How do you grip a protein surface where greasy side chains sit among charged ones? A binder has to cover the hydrophobic groups without burying charges that lack a partner. That is the problem at this site on the conjugal transfer protein TrbH from a Deltaproteobacteria bacterium.

The target sequence: MRTFLLAFLFLPLWGCAAVNSNLVDQIGTRYPVDTHALAIEAADELCLHYYPAKTIFRMEHTETVFGTAFEDALRKRGFAVSETEPSGVPLSYVVDELLDAPGTAYVRINAGGQSFSMHRALRQLR

The starting design, a 63-residue minibinder: MFRVLSEEEARRLLRRVYRRARARGEEPPKAPRFEAYQLVARDLGQPIEVIMPDGRRYQLVAA

Backbone model:
Amino acid sequence: MRTFLLAFLFLPLWGCAAVNSNLVDQIGTRYPVDTHALAIEAADELCLHYYPAKTIFRMEHTETVFGTAFEDALRKRGFAVSETEPSGVPLSYVVDELLDAPGTAYVRINAGGQSFSMHRALRQLR
Amino acid sequence: MFRVLSEEEARRLLRRVYRRARARGEEPPKAPRFEAYQLVARDLGQPIEVIMPDGRRYQLVAA
């Protein structure tokens, strides 16, 4: 009988900021009102595809404007949002301006392998 | 280790990526900046940081 011992070399990451490619808000600081509205629209869109009382989304907490508003909007609609629930539906977002149309916000939501997108003209610079 | 690019450099490299895609018969879709610059990171095979003229920064990994 063989015992396989894998020595895991844990190398501390010195000075690296974590890059989160799944929870991206590139406009919320400059357009907080528009970003908050997009977060509400995104939560409404998820209500069309998931029953709130039966759904736990799995999404890491972020301090982005979109992320904060989105978590709140989901919970207000009856969804549970957990960072760690293994059976939770994985949830992620990218919120940014379109490459070739500045002044248009684009939101992509990935939920459980489904992708939803929406866009909005940005109106209120803060 | 992120390779630092100006927006102009990132757009120049992106045009190269789009040219190659069109040569394969593909039309690049409309994309937010984050997803477009992600293609540049993937093409270069390394993480990049794109610095916008207004000071915003995009950090993208070659995933």

At the outset, the binder's second helix and the loop before it lie against target residues Asp96 to Leu99. Its first helix reaches target Asp100, and its third strand meets target Gln26, Arg30, Asp96 and Glu97. Each mutant is built on the best design so far, the baseline, and compared with it. All structures and binding effects come from computed models of the complex, not from measurement.

What happens when R33K, F34A, D54V and Y58F are made together?

Prediction: The set is very harmful to modelled binding, and no reliable pose emerges. Alanine removes the ring that binder Phe34 lays against target Val24 and Val94. Valine cannot keep binder Asp54's salt bridge with target Arg30, and phenylalanine lacks the hydroxyl that binder Tyr58 offers target Asp96. Only R33K, beside target Glu97, keeps similar chemistry. Any of these losses could matter.

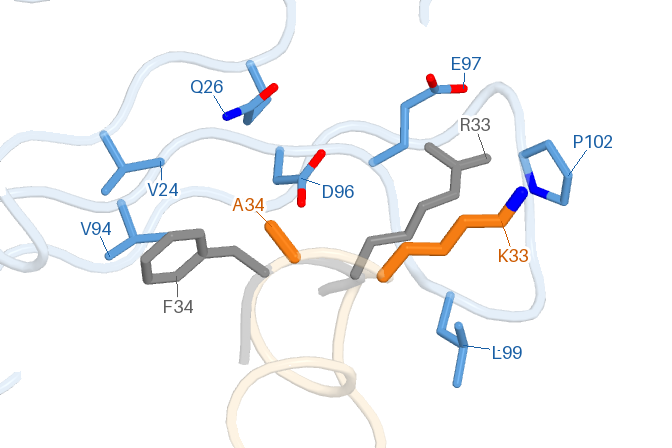
R33K and F34A near target Val24, Val94, Asp96 and Glu97, with old side chains gray, new ones orange and target residues blue. In every panel, a dashed line is a polar contact in that particular model; the text goes by what most predictions agree on, which may be fewer bonds.

How does the design respond to F2T, E35D and Y58H?

Prediction: Predicted binding is reduced, and the binder's placement becomes uncertain. All three side chains shrink. In the baseline, binder Phe2 rests on target Val19, binder Glu35 pairs with target Arg108, and binder Tyr58 hydrogen-bonds to target Asp96. The replacements may fall short of these partners.

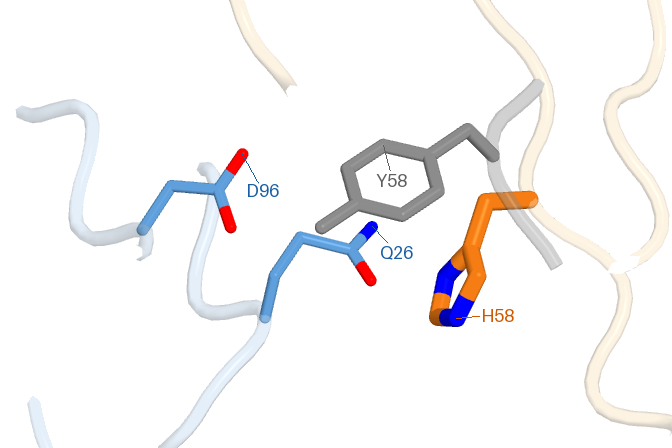
Y58H beside target Gln26 and Asp96.

What about K30Q, A31L, R33Y and F34Y?

Prediction: This mutant is predicted to improve binding and becomes the baseline. In a shifted pose, binder Tyr33 gives up arginine's salt bridge and lies across target Glu97, Leu98 and Leu99. Binder Tyr34 still covers target Val24 and Val94 while adding a hydrogen bond to target Asn22. Binder Gln30 meets target Leu98, and the backbone hydrogen bonds of binder positions 31, 33 and 34 survive. The added packing and hydrogen bond plausibly help, though no single mutation can take the credit.

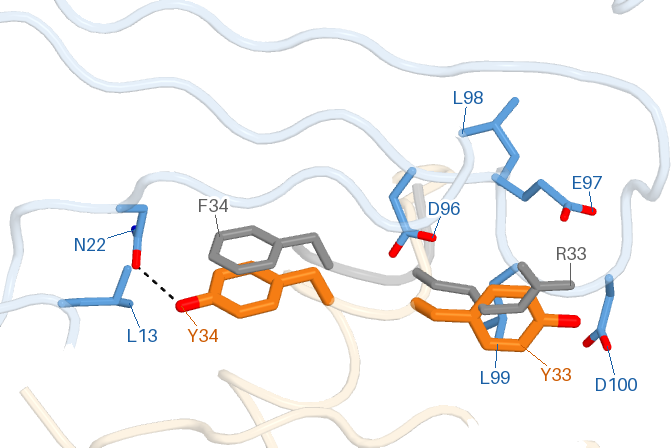
R33Y and F34Y with target Asn22, Asp96, Glu97, Leu98 and Leu99.

What does R20K do?

Prediction: It is predicted to be harmless, but brings no gain and is not kept. The pose moves, yet neither positive side chain holds a contact with the target from this spot on the first helix.

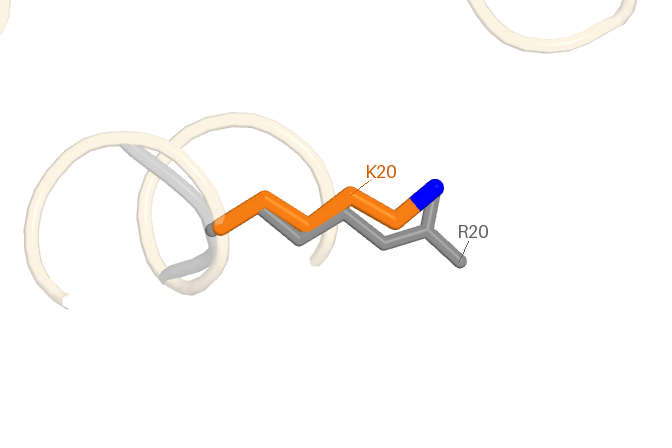
R20K, with no target residue near enough to draw.

And R11F, on the same helix?

Prediction: Predicted binding is sharply reduced, leaving no dependable pose. Binder Arg11 leans on target Leu99 and forms a salt bridge with target Asp100. Phenylalanine could suit the leucine but offers the aspartate no charge, which suggests that arginine's flexible chain and positive tip matter here.

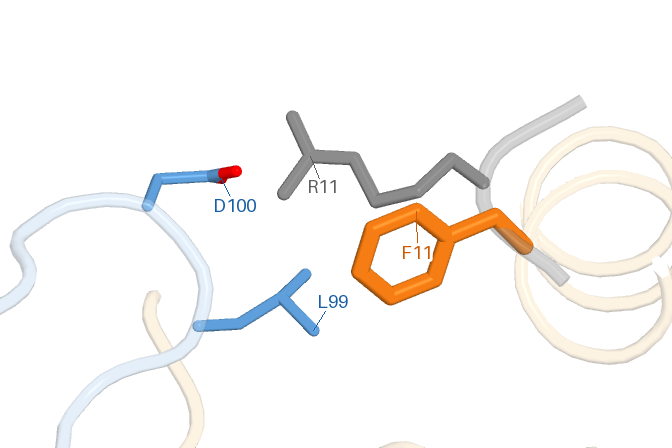
R11F next to target Leu99 and Asp100.

Where do Y33K, Q46E and Q59R lead?

Prediction: Predicted binding is essentially unchanged, so the baseline stays. Binder Lys33 keeps the backbone bond to target Glu97 and contact with target Leu99, but loses tyrosine's other interactions. New contacts may compensate: binder Ala36 and Tyr37 meet target Leu99, and binder Arg56 hydrogen-bonds to target Gln26. Binder positions 46 and 59 remain off the interface.

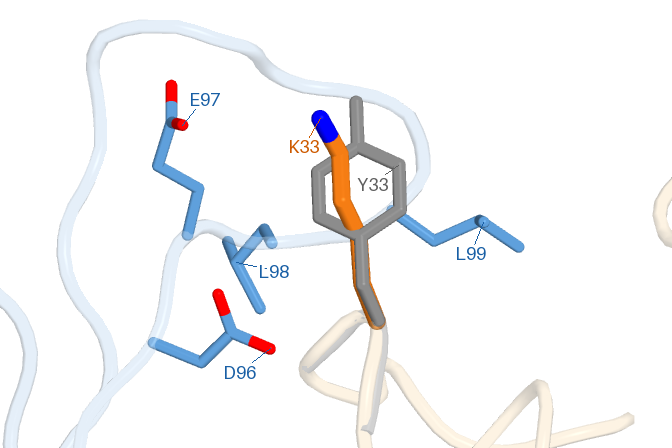
Y33K along target Asp96, Glu97, Leu98 and Leu99.

How does a mutant with L14D, P32A, R56F and R57H fare?

Prediction: It is predicted to impair binding severely, and the model cannot place it with confidence. L14D puts a charge where leucine touches target Leu99, probably a poor match. The others alter binder Pro32 against target Asp96 and Tyr106, binder Arg56 against target Arg30, and binder Arg57, whose backbone bonds to target Gln26. Any relief from separating two positive charges through R56F is not enough.

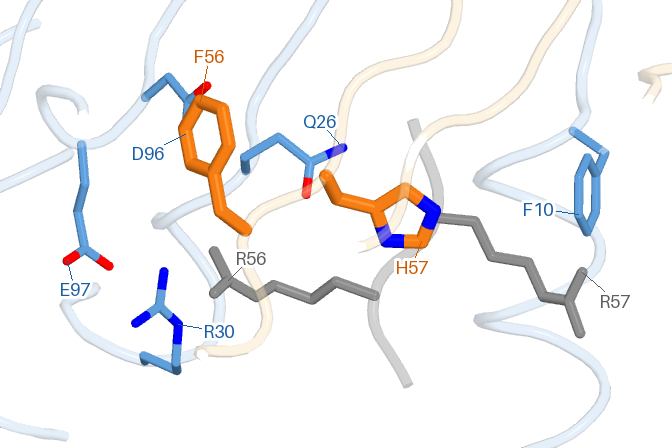
R56F and R57H near target Gln26, Arg30 and Glu97.

What is the effect of Y18N, Y33W and Y58E?

Prediction: The trio is predicted to be very harmful, with no settled pose. Y58E swaps a hydrogen-bond donor for a negative charge beside target Asp96, inviting repulsion. Y18N takes a ring away from target Leu99, and Y33W adds bulk over target Glu97 to Leu99. Their shares of the damage cannot be separated.

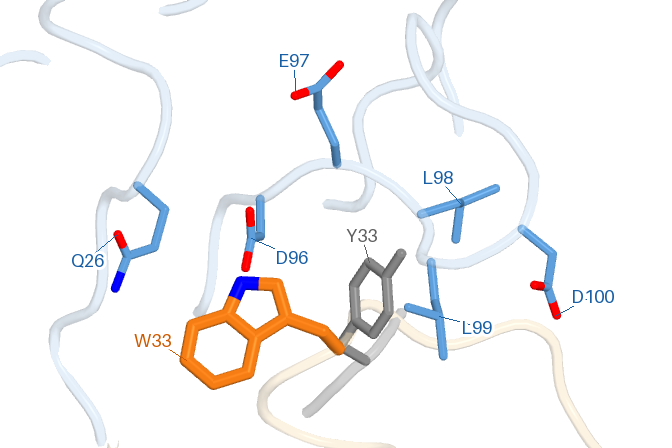
Y33W with target Asp96, Glu97, Leu98 and Leu99.

What comes of R11Y, P32E, R56L and A63I?

Prediction: Predicted binding is greatly reduced, and the complex is poorly defined. Like R11F, R11Y removes the charge that pairs with target Asp100. P32E also brings an acid toward target Asp96, while R56L changes the side chain against target Arg30. Binder Ala63 has no lasting contact to lose.

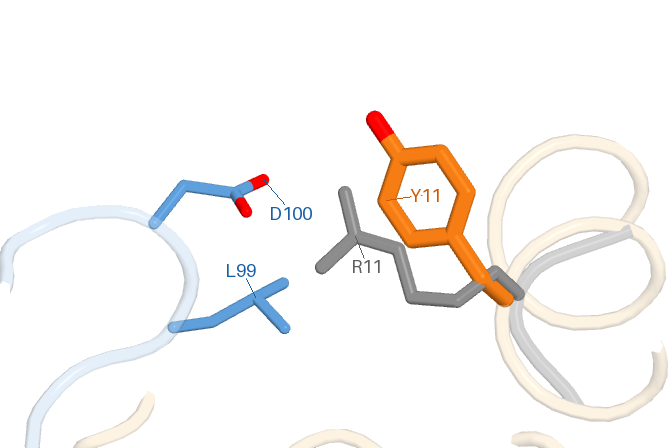
R11Y beside target Leu99 and Asp100.

What does the single mutation P28I do?

Prediction: It is predicted to be helpful and is carried forward. Neither proline nor isoleucine holds a target contact in this binder loop, so direct packing does not explain the gain. The pose shifts, and binder Arg56 forms a salt bridge with target Glu97. Removing proline's backbone constraint may let the binder settle differently.

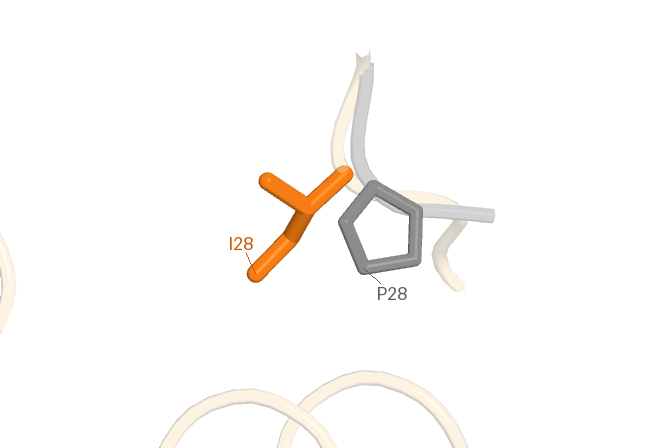
P28I, with no target residue close enough to show.

How about L31I, Y33F, Y34N and E35K?

Prediction: Together they are predicted to impair binding badly, and no trustworthy pose remains. E35K turns the salt bridge with target Arg108 into a likely repulsion, and Y34N strips the ring from target Val24 and Val94. Both look more disruptive than the conservative changes at binder positions 31 and 33, although none is isolated here.

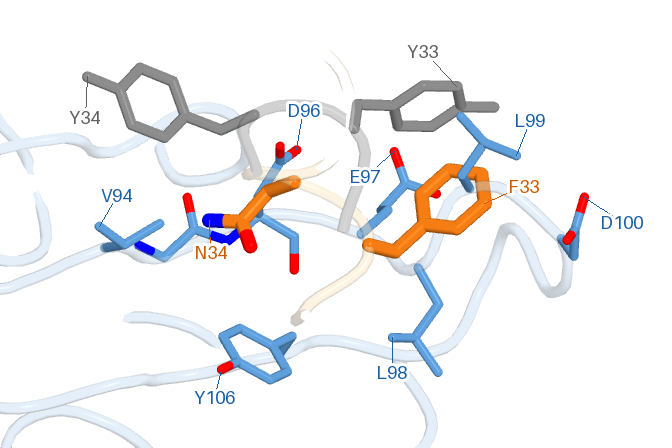
Y33F and Y34N near target Val94, Asp96, Glu97 and Leu99.

What happens with P32S alone?

Prediction: Predicted binding is about unchanged, and the mutant is set aside. Serine sits against target Asp96 and Tyr106 as proline does, so the ring seems dispensable. The pose shifts and binder Arg11 loses its contacts with target Leu99, at no apparent net cost.

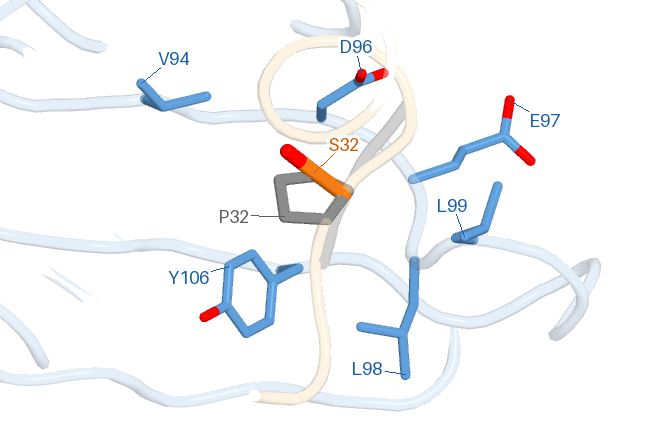
P32S with target Asp96, Tyr106 and their neighbors.

What do R11Q, P32Y and Y58Q bring?

Prediction: These mutations are predicted to be strongly harmful, leaving the binding position unresolved. R11Q retains polarity but forfeits the salt bridge to target Asp100. P32Y may crowd target Asp96 and Tyr106, and Y58Q removes the ring lying against target Gln26 and Asp96.

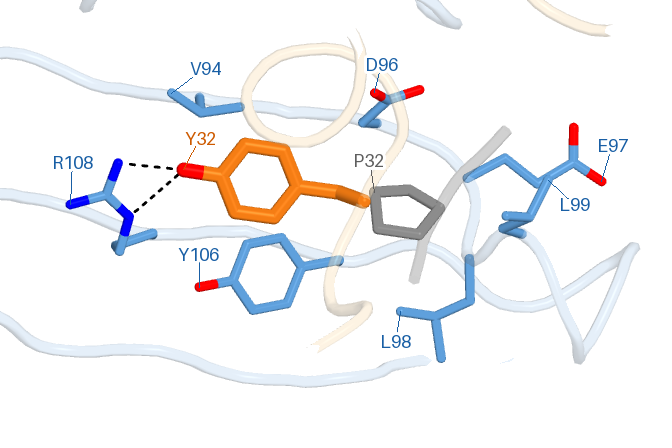
P32Y among target Asp96, Tyr106 and Arg108.

How does E35Q compare with the baseline?

Prediction: Predicted binding is reduced by a wide margin. Binder Glu35 presses against target Arg108 in a salt bridge, whereas glutamine only grazes target Arg108 and Tyr106. Because the two side chains are nearly the same size, the negative charge is very likely what counts.

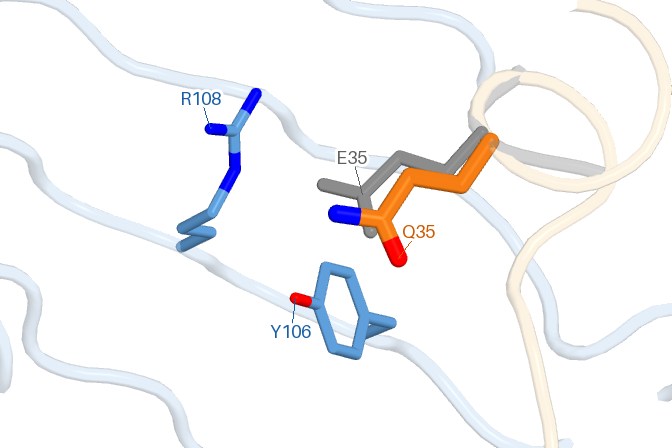
E35Q beside target Tyr106 and Arg108.

What if M1S, P32S and Y37F are combined?

Prediction: Predicted binding is improved, and all three join the baseline. The contacts offer no clear reason. Binder Ser32 touches target Asp96 but no longer Tyr106, while binder Ser1 and Phe37 make no consistent contact. Binder Ala36 gains contact with target Leu99 as binder Leu14 loses it, and binder Tyr33 drops its backbone bond to target Asp96. Since P32S alone is neutral, the gain seems to require at least one of its companions.

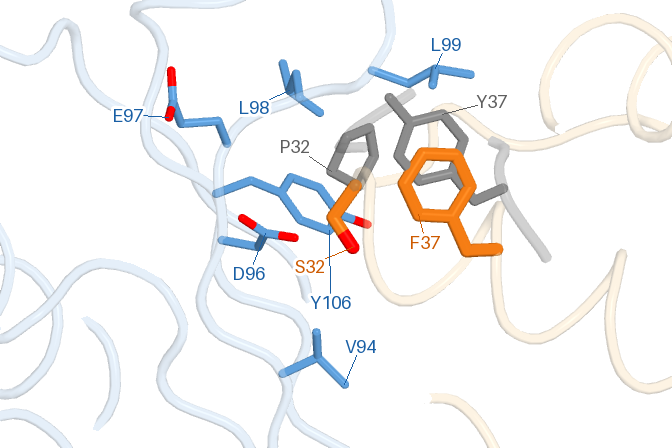
P32S and Y37F near target Asp96, Leu99 and Tyr106.

What does A63Q do at the end of the chain?

Prediction: The mutation is predicted to be harmless, with no benefit, and is not adopted. Alanine makes no regular contact here, and glutamine merely brushes target Asn20, probably too lightly to matter.

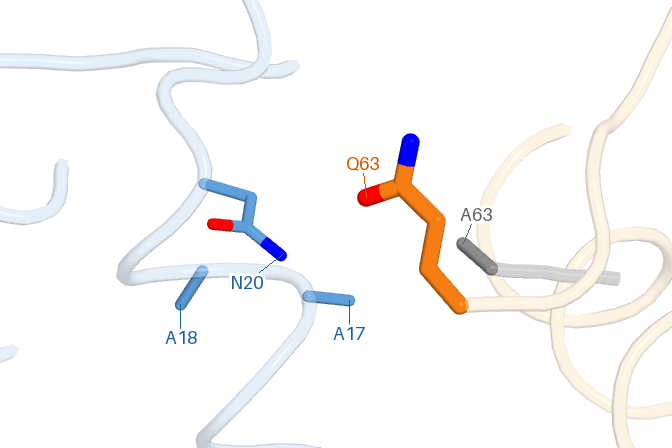
A63Q with target Ala17, Ala18 and Asn20.

And E27P, A36G and A63Q together?

Prediction: This combination is predicted to improve binding and becomes the baseline. Again the contacts explain little. Binder Pro27 skims target Leu13, binder Gly36 touches target Leu99 less than alanine does, and binder Gln63 has no stable partner. Binder Leu14 returns to target Leu99, while binder Arg56 loses its salt bridge with target Glu97. Proline and glycine both alter backbone flexibility, so the effect may be indirect.

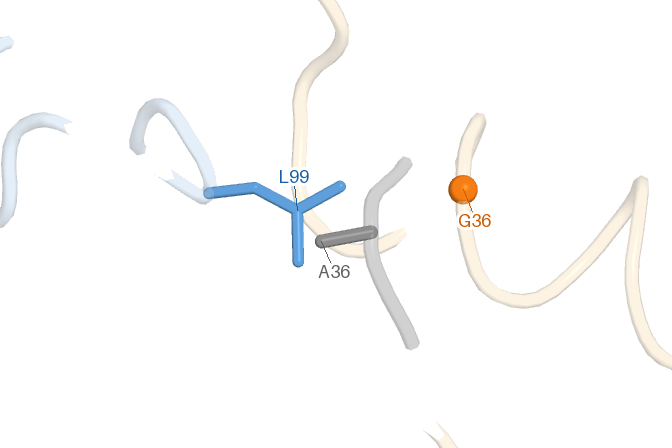
A36G next to target Leu99.

That mutant is the best design overall, with predicted binding greatly improved over the start. It carries M1S, E27P, P28I, K30Q, A31L, P32S, R33Y, F34Y, A36G, Y37F and A63Q.

Its sequence: SFRVLSEEEARRLLRRVYRRARARGEPIPQLSYYEGFQLVARDLGQPIEVIMPDGRRYQLVAQ

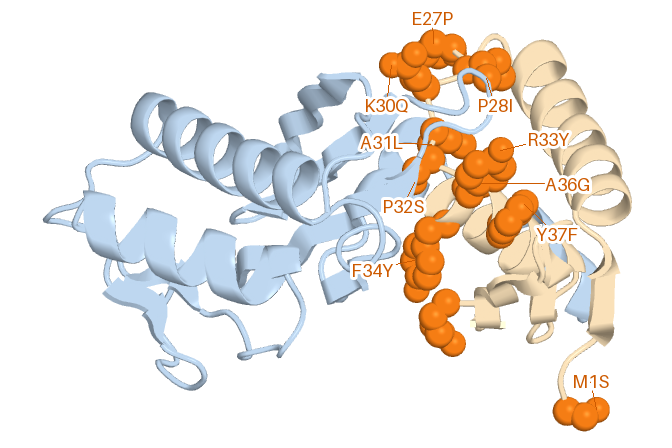
The final complex, with the target pale blue, the binder pale orange and side chains that differ from the start as orange spheres.

So what does TrbH want from a binder? The predictions favor a backbone that hydrogen-bonds along the target, with binder positions 31, 33 and 34 meeting target Leu99, Glu97 and Asp96, respectively. Two charges flank this segment and have the clearest support from single mutations: binder Arg11 for target Asp100, and binder Glu35 for target Arg108.

The models also favor tyrosine at binder position 34, covering target Val24 and Val94 and bonding to Asn22, and at binder position 58, bonding to target Asp96, though this evidence comes from combined mutations. Binder position 33 suits tyrosine over target Leu98 and Leu99 but tolerates lysine in one combination, and position 32 accepts compact proline or serine. In the final model, binder Leu14 helps cover target Leu99, while binder Tyr18, Ala21, Pro29 and Leu39 gather around target Leu13. The loop before the second helix is worth varying even where it makes no contact.

The predictions argue against neutralizing either flanking charge and, less certainly, against removing the rings at binder positions 34 and 58, crowding position 32, or placing an acid beside target Asp96.